Designing a minibinder against a 4'-phosphopantetheinyl transferase domain

The target is a 4'-phosphopantetheinyl transferase domain-containing protein from the Terrabacteria group.

Target sequence: MAARFAAKEAVMKALGVGLGNVRFREIEVTKDSSGRPSLTLHGTAAQLAADTGVRRWHLSLSHTSTVAEALVIAE

Starting binder: FPIALVNGNGNPFIALSSKEPINAKRLSKLLKEIIEQLSEKELKRLKKQLESARKSKEENIRKGISEAISEIEKILQ

Co-folded model of the target and the binder:
Amino acid sequence: MAARFAAKEAVMKALGVGLGNVRFREIEVTKDSSGRPSLTLHGTAAQLAADTGVRRWHLSLSHTSTVAEALVIAE
Amino acid sequence: FPIALVNGNGNPFIALSSKEPINAKRLSKLLKEIIEQLSEKELKRLKKQLESARKSKEENIRKGISEAISEIEKILQ
Repeated sequence: MAARFAAKEAVMKALGVGLGNVRFREIEVTKDSSGRPSLTLHGTAAQLAADTGVRRWHLSLSHTSTVAEALVIAE
Repeated sequence: FPIALVNGNGNPFIALSSKEPINAKRLSKLLKEIIEQLSEKELKRLKKQLESARKSKEENIRKGISEAISEIEKILQ
């Protein structure tokens, strides 16, 4: 799904890394109990986020028939 | 076009991924969706981070951030 790919790409940008440092499968896009998109990081991605001081992620997804995009906030 | 906004320490805190160049309206819409989920305390923190990020970059990003700050201010009134 293009929106999930955009979300993972945005997470890597926020962490300042590329695929060589973390894997896409380590960045999981889920839904919370309200059905809103949410992020869970695993493995190396989780460790890198912790090492850089990130404690929380916020995610917003949007798409039209032609554009998929994601915005993440690392706190 | 991935975009990263940095906090006052120089570390990225907001990142956007899109296949199209961002404009102010789309950026503010994405931020508003997060803003609507946040507590008053979280909104005050986000506003400060957005104010810092507004200083640095492209006009469309500055305008989108300004619109998001205005939305936060309306909620906090």

Every structure and outcome here is a computed prediction, and none has been checked by experiment.

1. What does the change Q37→M do in the binder's first helix, where glutamine lies against the target's R36 and hydrogen-bonds to it? The modelled interaction stays about the same, and the starting design remains the best design so far. Methionine gives up the hydrogen bond but still touches R36, which suggests that this bond contributes little.

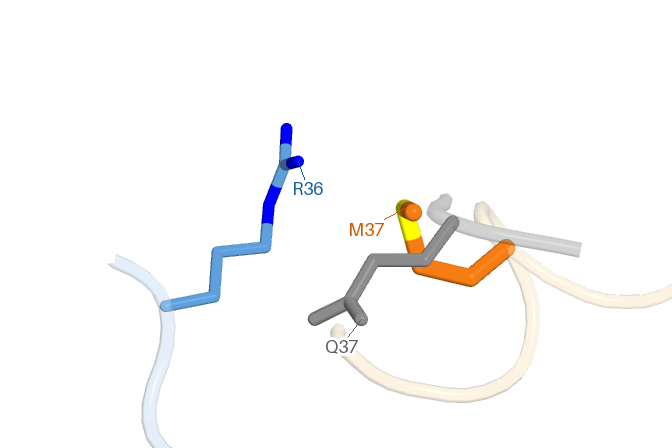
The binder's Q37→M beside target R36, with the old side chain in gray, the new one in orange and the target in blue. Here and below, any dashes link polar atoms that lie close in one sampled model; the text goes by what most predictions agree on, which may be fewer bonds.

2. How does the binder fare with both P2→Y, at a loop proline touching target K13, and A15→V, at a second-strand alanine that meets target A10, K13 and A14 and pairs with the backbone of V72? The modelled interaction gets weaker, and the candidate is set aside. Both new residues keep those contacts, but binder A4 leaves K13 and binder S17 no longer rests against target E9. Added bulk may shift the fit along the target's helix, though neither change can be blamed alone.

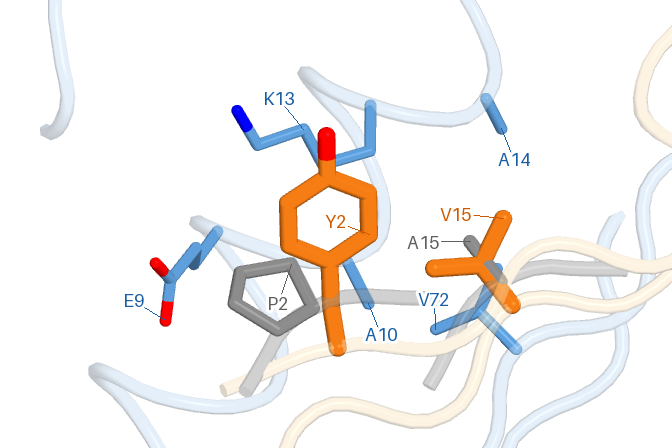
The changes A15→V and P2→Y, with target E9, A10, K13, A14 and V72.

3. Binder S17, in the second strand, touches target A6, E9 and A10, hydrogen-bonds to E9 and pairs with the backbone of A70. What follows when S17→T adds a methyl group? The result is a weaker modelled interaction, so serine stays. Threonine still touches A6 and E9 and pairs with A70, but its hydrogen bond moves from E9 to the backbone of A10. The branched side chain probably turns the hydroxyl away from a more useful partner.

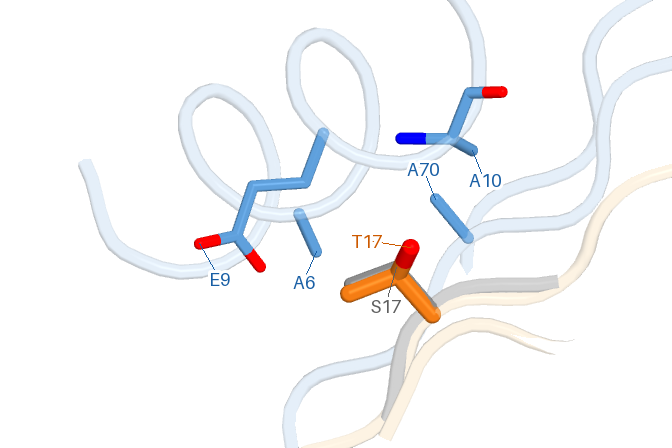
The change S17→T, with target A6, E9, A10 and A70.

4. What happens with L31→E, at a first-helix leucine that rests against target L71? The modelled interaction becomes far weaker, and the change is dropped. The binder can no longer be placed reliably, so the glutamate's contacts are unknown. A likely cause is the cost of burying a charge against a hydrophobic side chain.

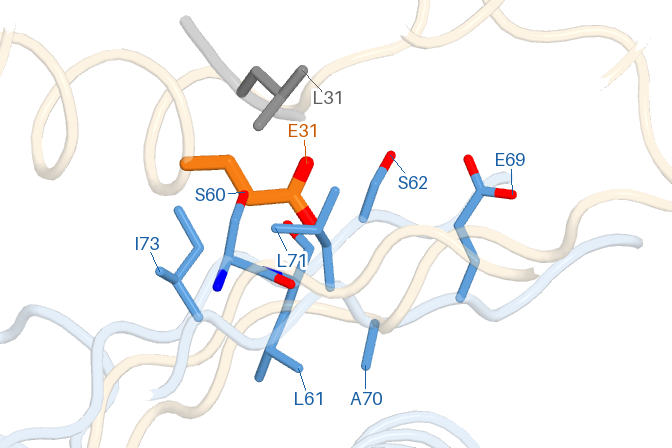
The change L31→E, laid onto the earlier design's pose, with target residues including S60, E69, L71 and I73.

5. In the same binder helix, I34 covers target H58, L59, S60 and I73, while Q37 bonds to target R36. What comes of combining I34→M with Q37→E? This pair greatly weakens the modelled interaction and is not kept. No dependable arrangement emerges, so any salt bridge from glutamate to R36 is only conjecture. Losing isoleucine's branched shape may matter, but the effects of the two changes cannot be separated.

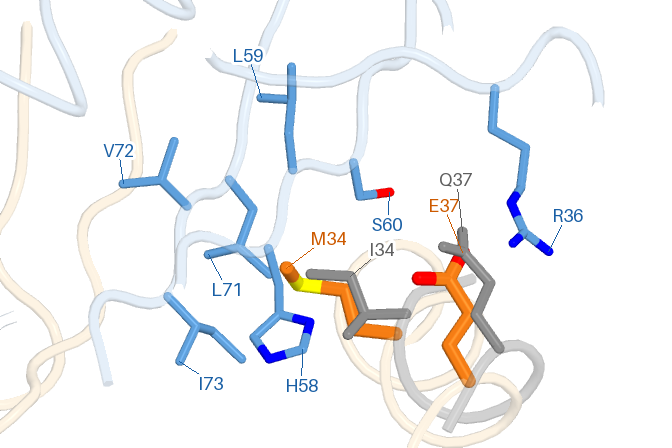
The changes I34→M and Q37→E, with target residues including R36, H58, L59, S60 and I73.

6. What does I14→Y do in the binder's second strand, where isoleucine lies against target L71 and I73? It weakens the modelled interaction, and the starting design stands. Tyrosine leaves that hydrophobic pair for target A10 and K13 and makes a backbone hydrogen bond with V72. Elsewhere, binder R26 and I34 gain contact with target E69 and L71 respectively, while binder S17 sits less closely against target E9. The ring may fit poorly where isoleucine sat.

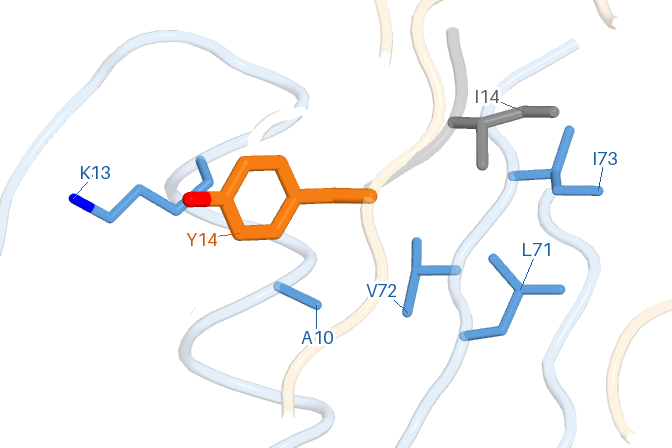
The change I14→Y, with target A10, K13, L71, V72 and I73.

7. Binder A15 faces target A10, K13 and A14 and pairs with V72. How does A15→E, which puts an acid near that lysine, turn out? The modelled interaction is weaker, and the change is discarded. Glutamate keeps alanine's contacts but forms no salt bridge with K13. As in the second candidate, binder A4 and S17 lose close contact with target K13 and E9 respectively. A long, charged side chain seems ill suited to this alanine-lined spot.

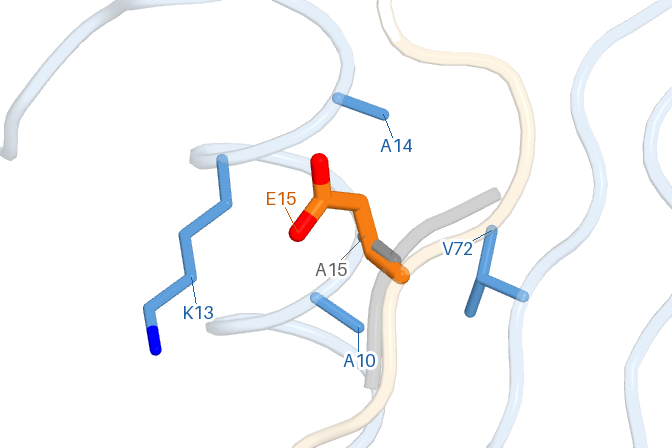
The change A15→E, with target A10, K13, A14 and V72.

8. Binder L30, in the first helix, lies across target S60, L61, E69 and L71 and bonds to S60 through its backbone, whereas Q49, in the second helix, has no lasting target contact. What is the effect of L30→D with Q49→S? Together they weaken the modelled interaction, and neither is kept. Aspartate hydrogen-bonds to target S60 and S62 and still touches L71, but its charge sits near E69, which loses its hydrogen bond to binder S18. Since S49 also makes no lasting contact, repulsion and reduced hydrophobic cover at position 30 are the likelier causes.

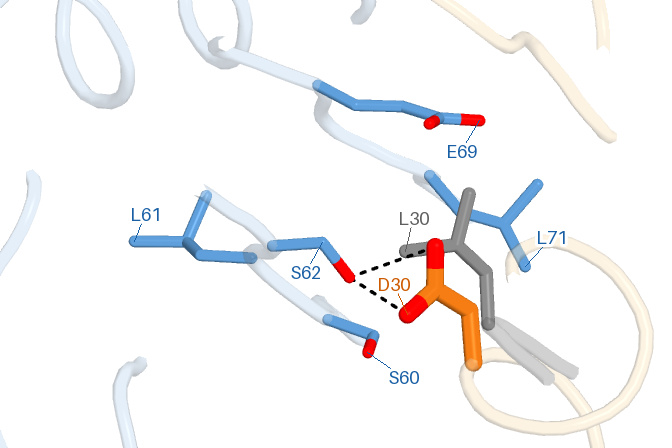
The change L30→D, with target S60, L61, S62, E69 and L71.

9. What about I14→M, back at the binder isoleucine that touches target L71 and I73? The modelled interaction gets stronger, and this candidate becomes the best design so far. Methionine has the same partners, so the contacts alone do not explain the gain. Its flexible, unbranched chain may settle more comfortably onto the hydrophobic pair.

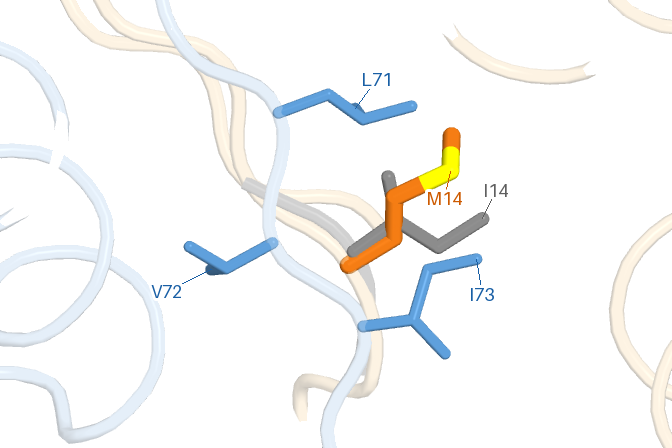
The change I14→M, with target L71, V72 and I73.

10. With binder M14 now lying on target L71 and I73, where does M14→H lead? It leads to a much weaker modelled interaction, so methionine is retained. The prediction finds no trustworthy placement for this binder. Taken with the tyrosine result, this suggests that the site prefers a nonpolar chain to a rigid ring bearing polar atoms.

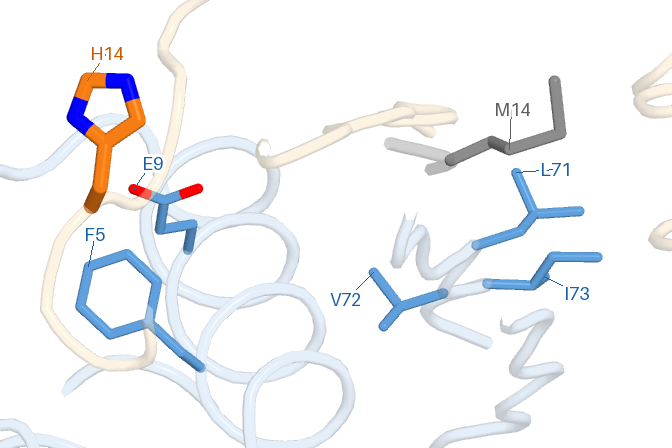
The change M14→H, laid onto the earlier design's pose, with target F5, E9, L71, V72 and I73.

11. In the best design so far, binder L30 touches target S60, L61, S62, E69 and L71, and R45, in the binder's second helix, forms a salt bridge with target E75. How do L30→F and R45→K play out together? The modelled interaction weakens sharply, and both are dropped. Phenylalanine loses L61 and the backbone hydrogen bond to S60, while lysine loses the salt bridge and sits near the like charge of target R55. Either could be responsible, even though each preserves the broad chemistry of its position.

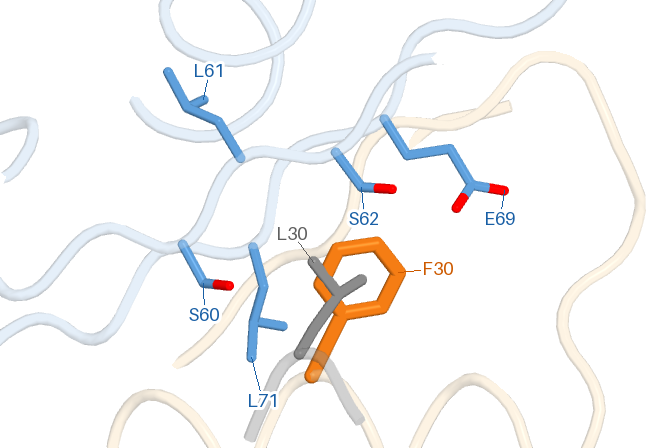
The change L30→F, with target S60, L61, S62, E69 and L71.

12. What results from K19→S, in the loop just after the binder's second strand, where lysine only grazes target A68? A stronger modelled interaction results, and S19 joins M14 in the best design so far. Serine pairs backbone to backbone with A68 and makes a further hydrogen bond to that residue's backbone. This appears to extend the pairing that already runs along target A74, V72 and A70.

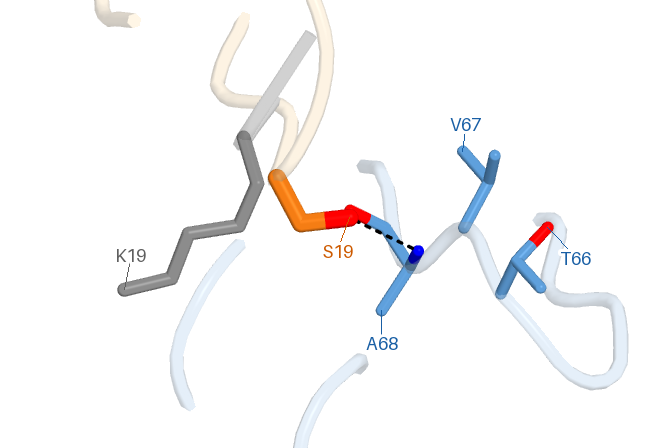
The change K19→S, with target T66, V67 and A68.

13. Binder I34 now spans target H58, L59, S60, L71 and I73. What happens when I34→N puts a polar side chain of similar size there? The modelled interaction gets far weaker, and isoleucine stays. Asparagine reaches only S60 and L71, and binder L30 loses its backbone hydrogen bond to S60. Isoleucine's broad hydrophobic contact probably helps seat the whole first helix on the target's sheet.

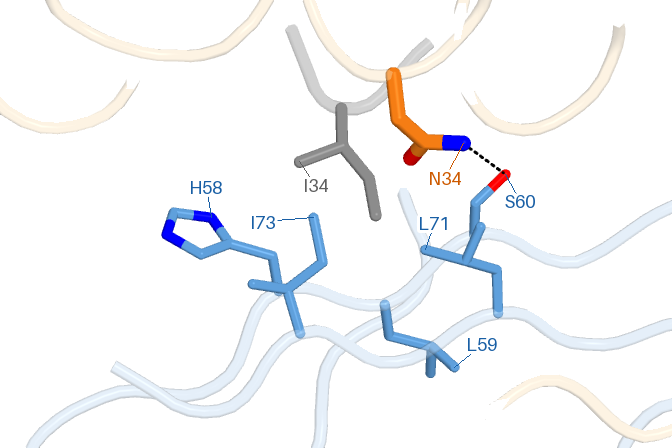
The change I34→N, with target H58, L59, S60, L71 and I73.

14. Binder A15 still meets target A10, K13 and A14, while E42, in the binder's second helix, forms a salt bridge with target R56 and lies near the like charge of E75. What do A15→V and E42→Q do together? They strengthen the modelled interaction, and both are carried forward. Valine keeps alanine's contacts, and glutamine trades the salt bridge for close contact and a hydrogen bond with E75. Binder A4 loses target K13, and binder R45 loses its bridge to E75. Relief of repulsion is a plausible reason, since valine also appeared in the weaker second candidate, but neither change is tested alone.

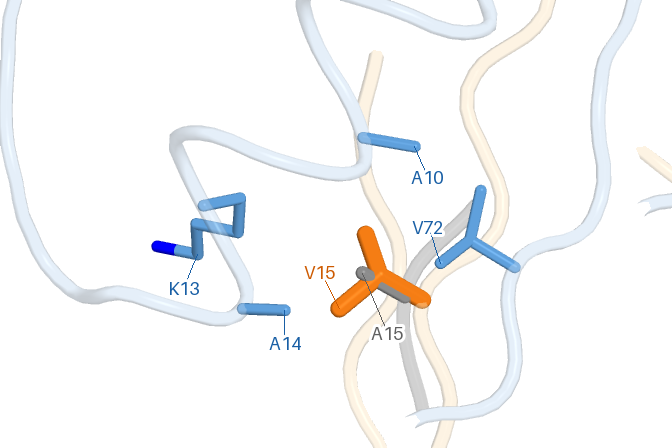
The change A15→V, with target A10, K13, A14 and V72.

15. How does the design respond to F13→W, at a second-strand residue that meets the target only through backbone pairing with A74? The modelled interaction comes out weaker, so phenylalanine remains. Tryptophan keeps the pairing and reaches target I73, and binder R45 regains its salt bridge with target E75. However, binder L46 loses I73, and binder Q42 and S17 lose close contact with target E75 and A10 respectively. The larger ring may win its contact by displacing its neighbours.

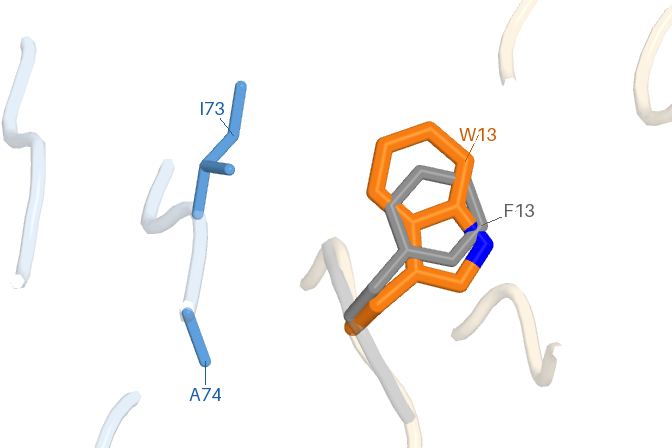
The change F13→W, with target I73 and A74.

16. Binder F13 pairs with the backbone of target A74, and binder L30 covers target S60, L61, E69 and L71. What if F13→E and L30→D make both acidic? The modelled interaction is far weaker, and the candidate is rejected. Its placement is too uncertain for contacts to be read. Aspartate may again repel E69, and glutamate may unsettle the binder's strand, but the share of each is unknown.

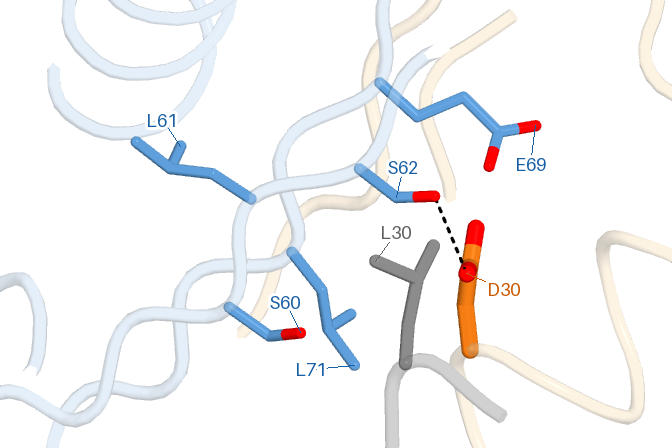
The change L30→D, with target S60, L61, S62, E69 and L71.

The best design overall is the fourteenth candidate, which carries I14→M, A15→V, K19→S and E42→Q. Its interface is predicted with confidence, and its modelled interaction is far stronger than that of the starting design.

Final binder: FPIALVNGNGNPFMVLSSSEPINAKRLSKLLKEIIEQLSEKQLKRLKKQLESARKSKEENIRKGISEAISEIEKILQ

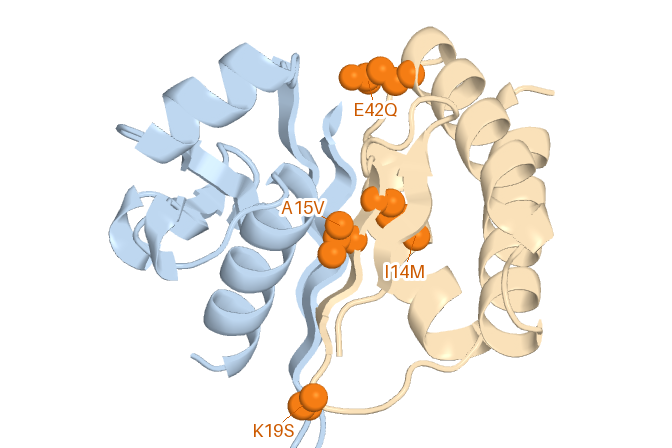
The whole final complex, with the target in pale blue, the binder in pale orange and the side chains that differ from the start as orange spheres.

The predictions favor a binder that pairs a strand with the target's backbone, through binder positions 13, 15, 17 and 19 opposite target A74, V72, A70 and A68. Along it they favor serine at 17, for the bond to target E9, and serine at 19, to extend the pairing. Position 15 suits a small nonpolar residue, alanine or valine, and position 13 does better with phenylalanine than with tryptophan.

They also favor hydrophobic cover over target L71, I73 and the neighbouring strand: methionine at binder 14, leucine at 31 and isoleucine at 34, accompanied by leucines at 16, 30 and 46. Around this core, binder S18 and R26 give target E69 polar partners. Neutral glutamine at binder 42 appears to suit target E75, though it is tested only alongside valine at 15, and binder 37 accepts either glutamine or methionine.

The predictions disfavor charged or polar side chains at binder 31 and 34, polar rings at 14, glutamate at 15 and threonine at 17. On the less certain evidence of paired changes, aspartate and phenylalanine at 30 are also best avoided.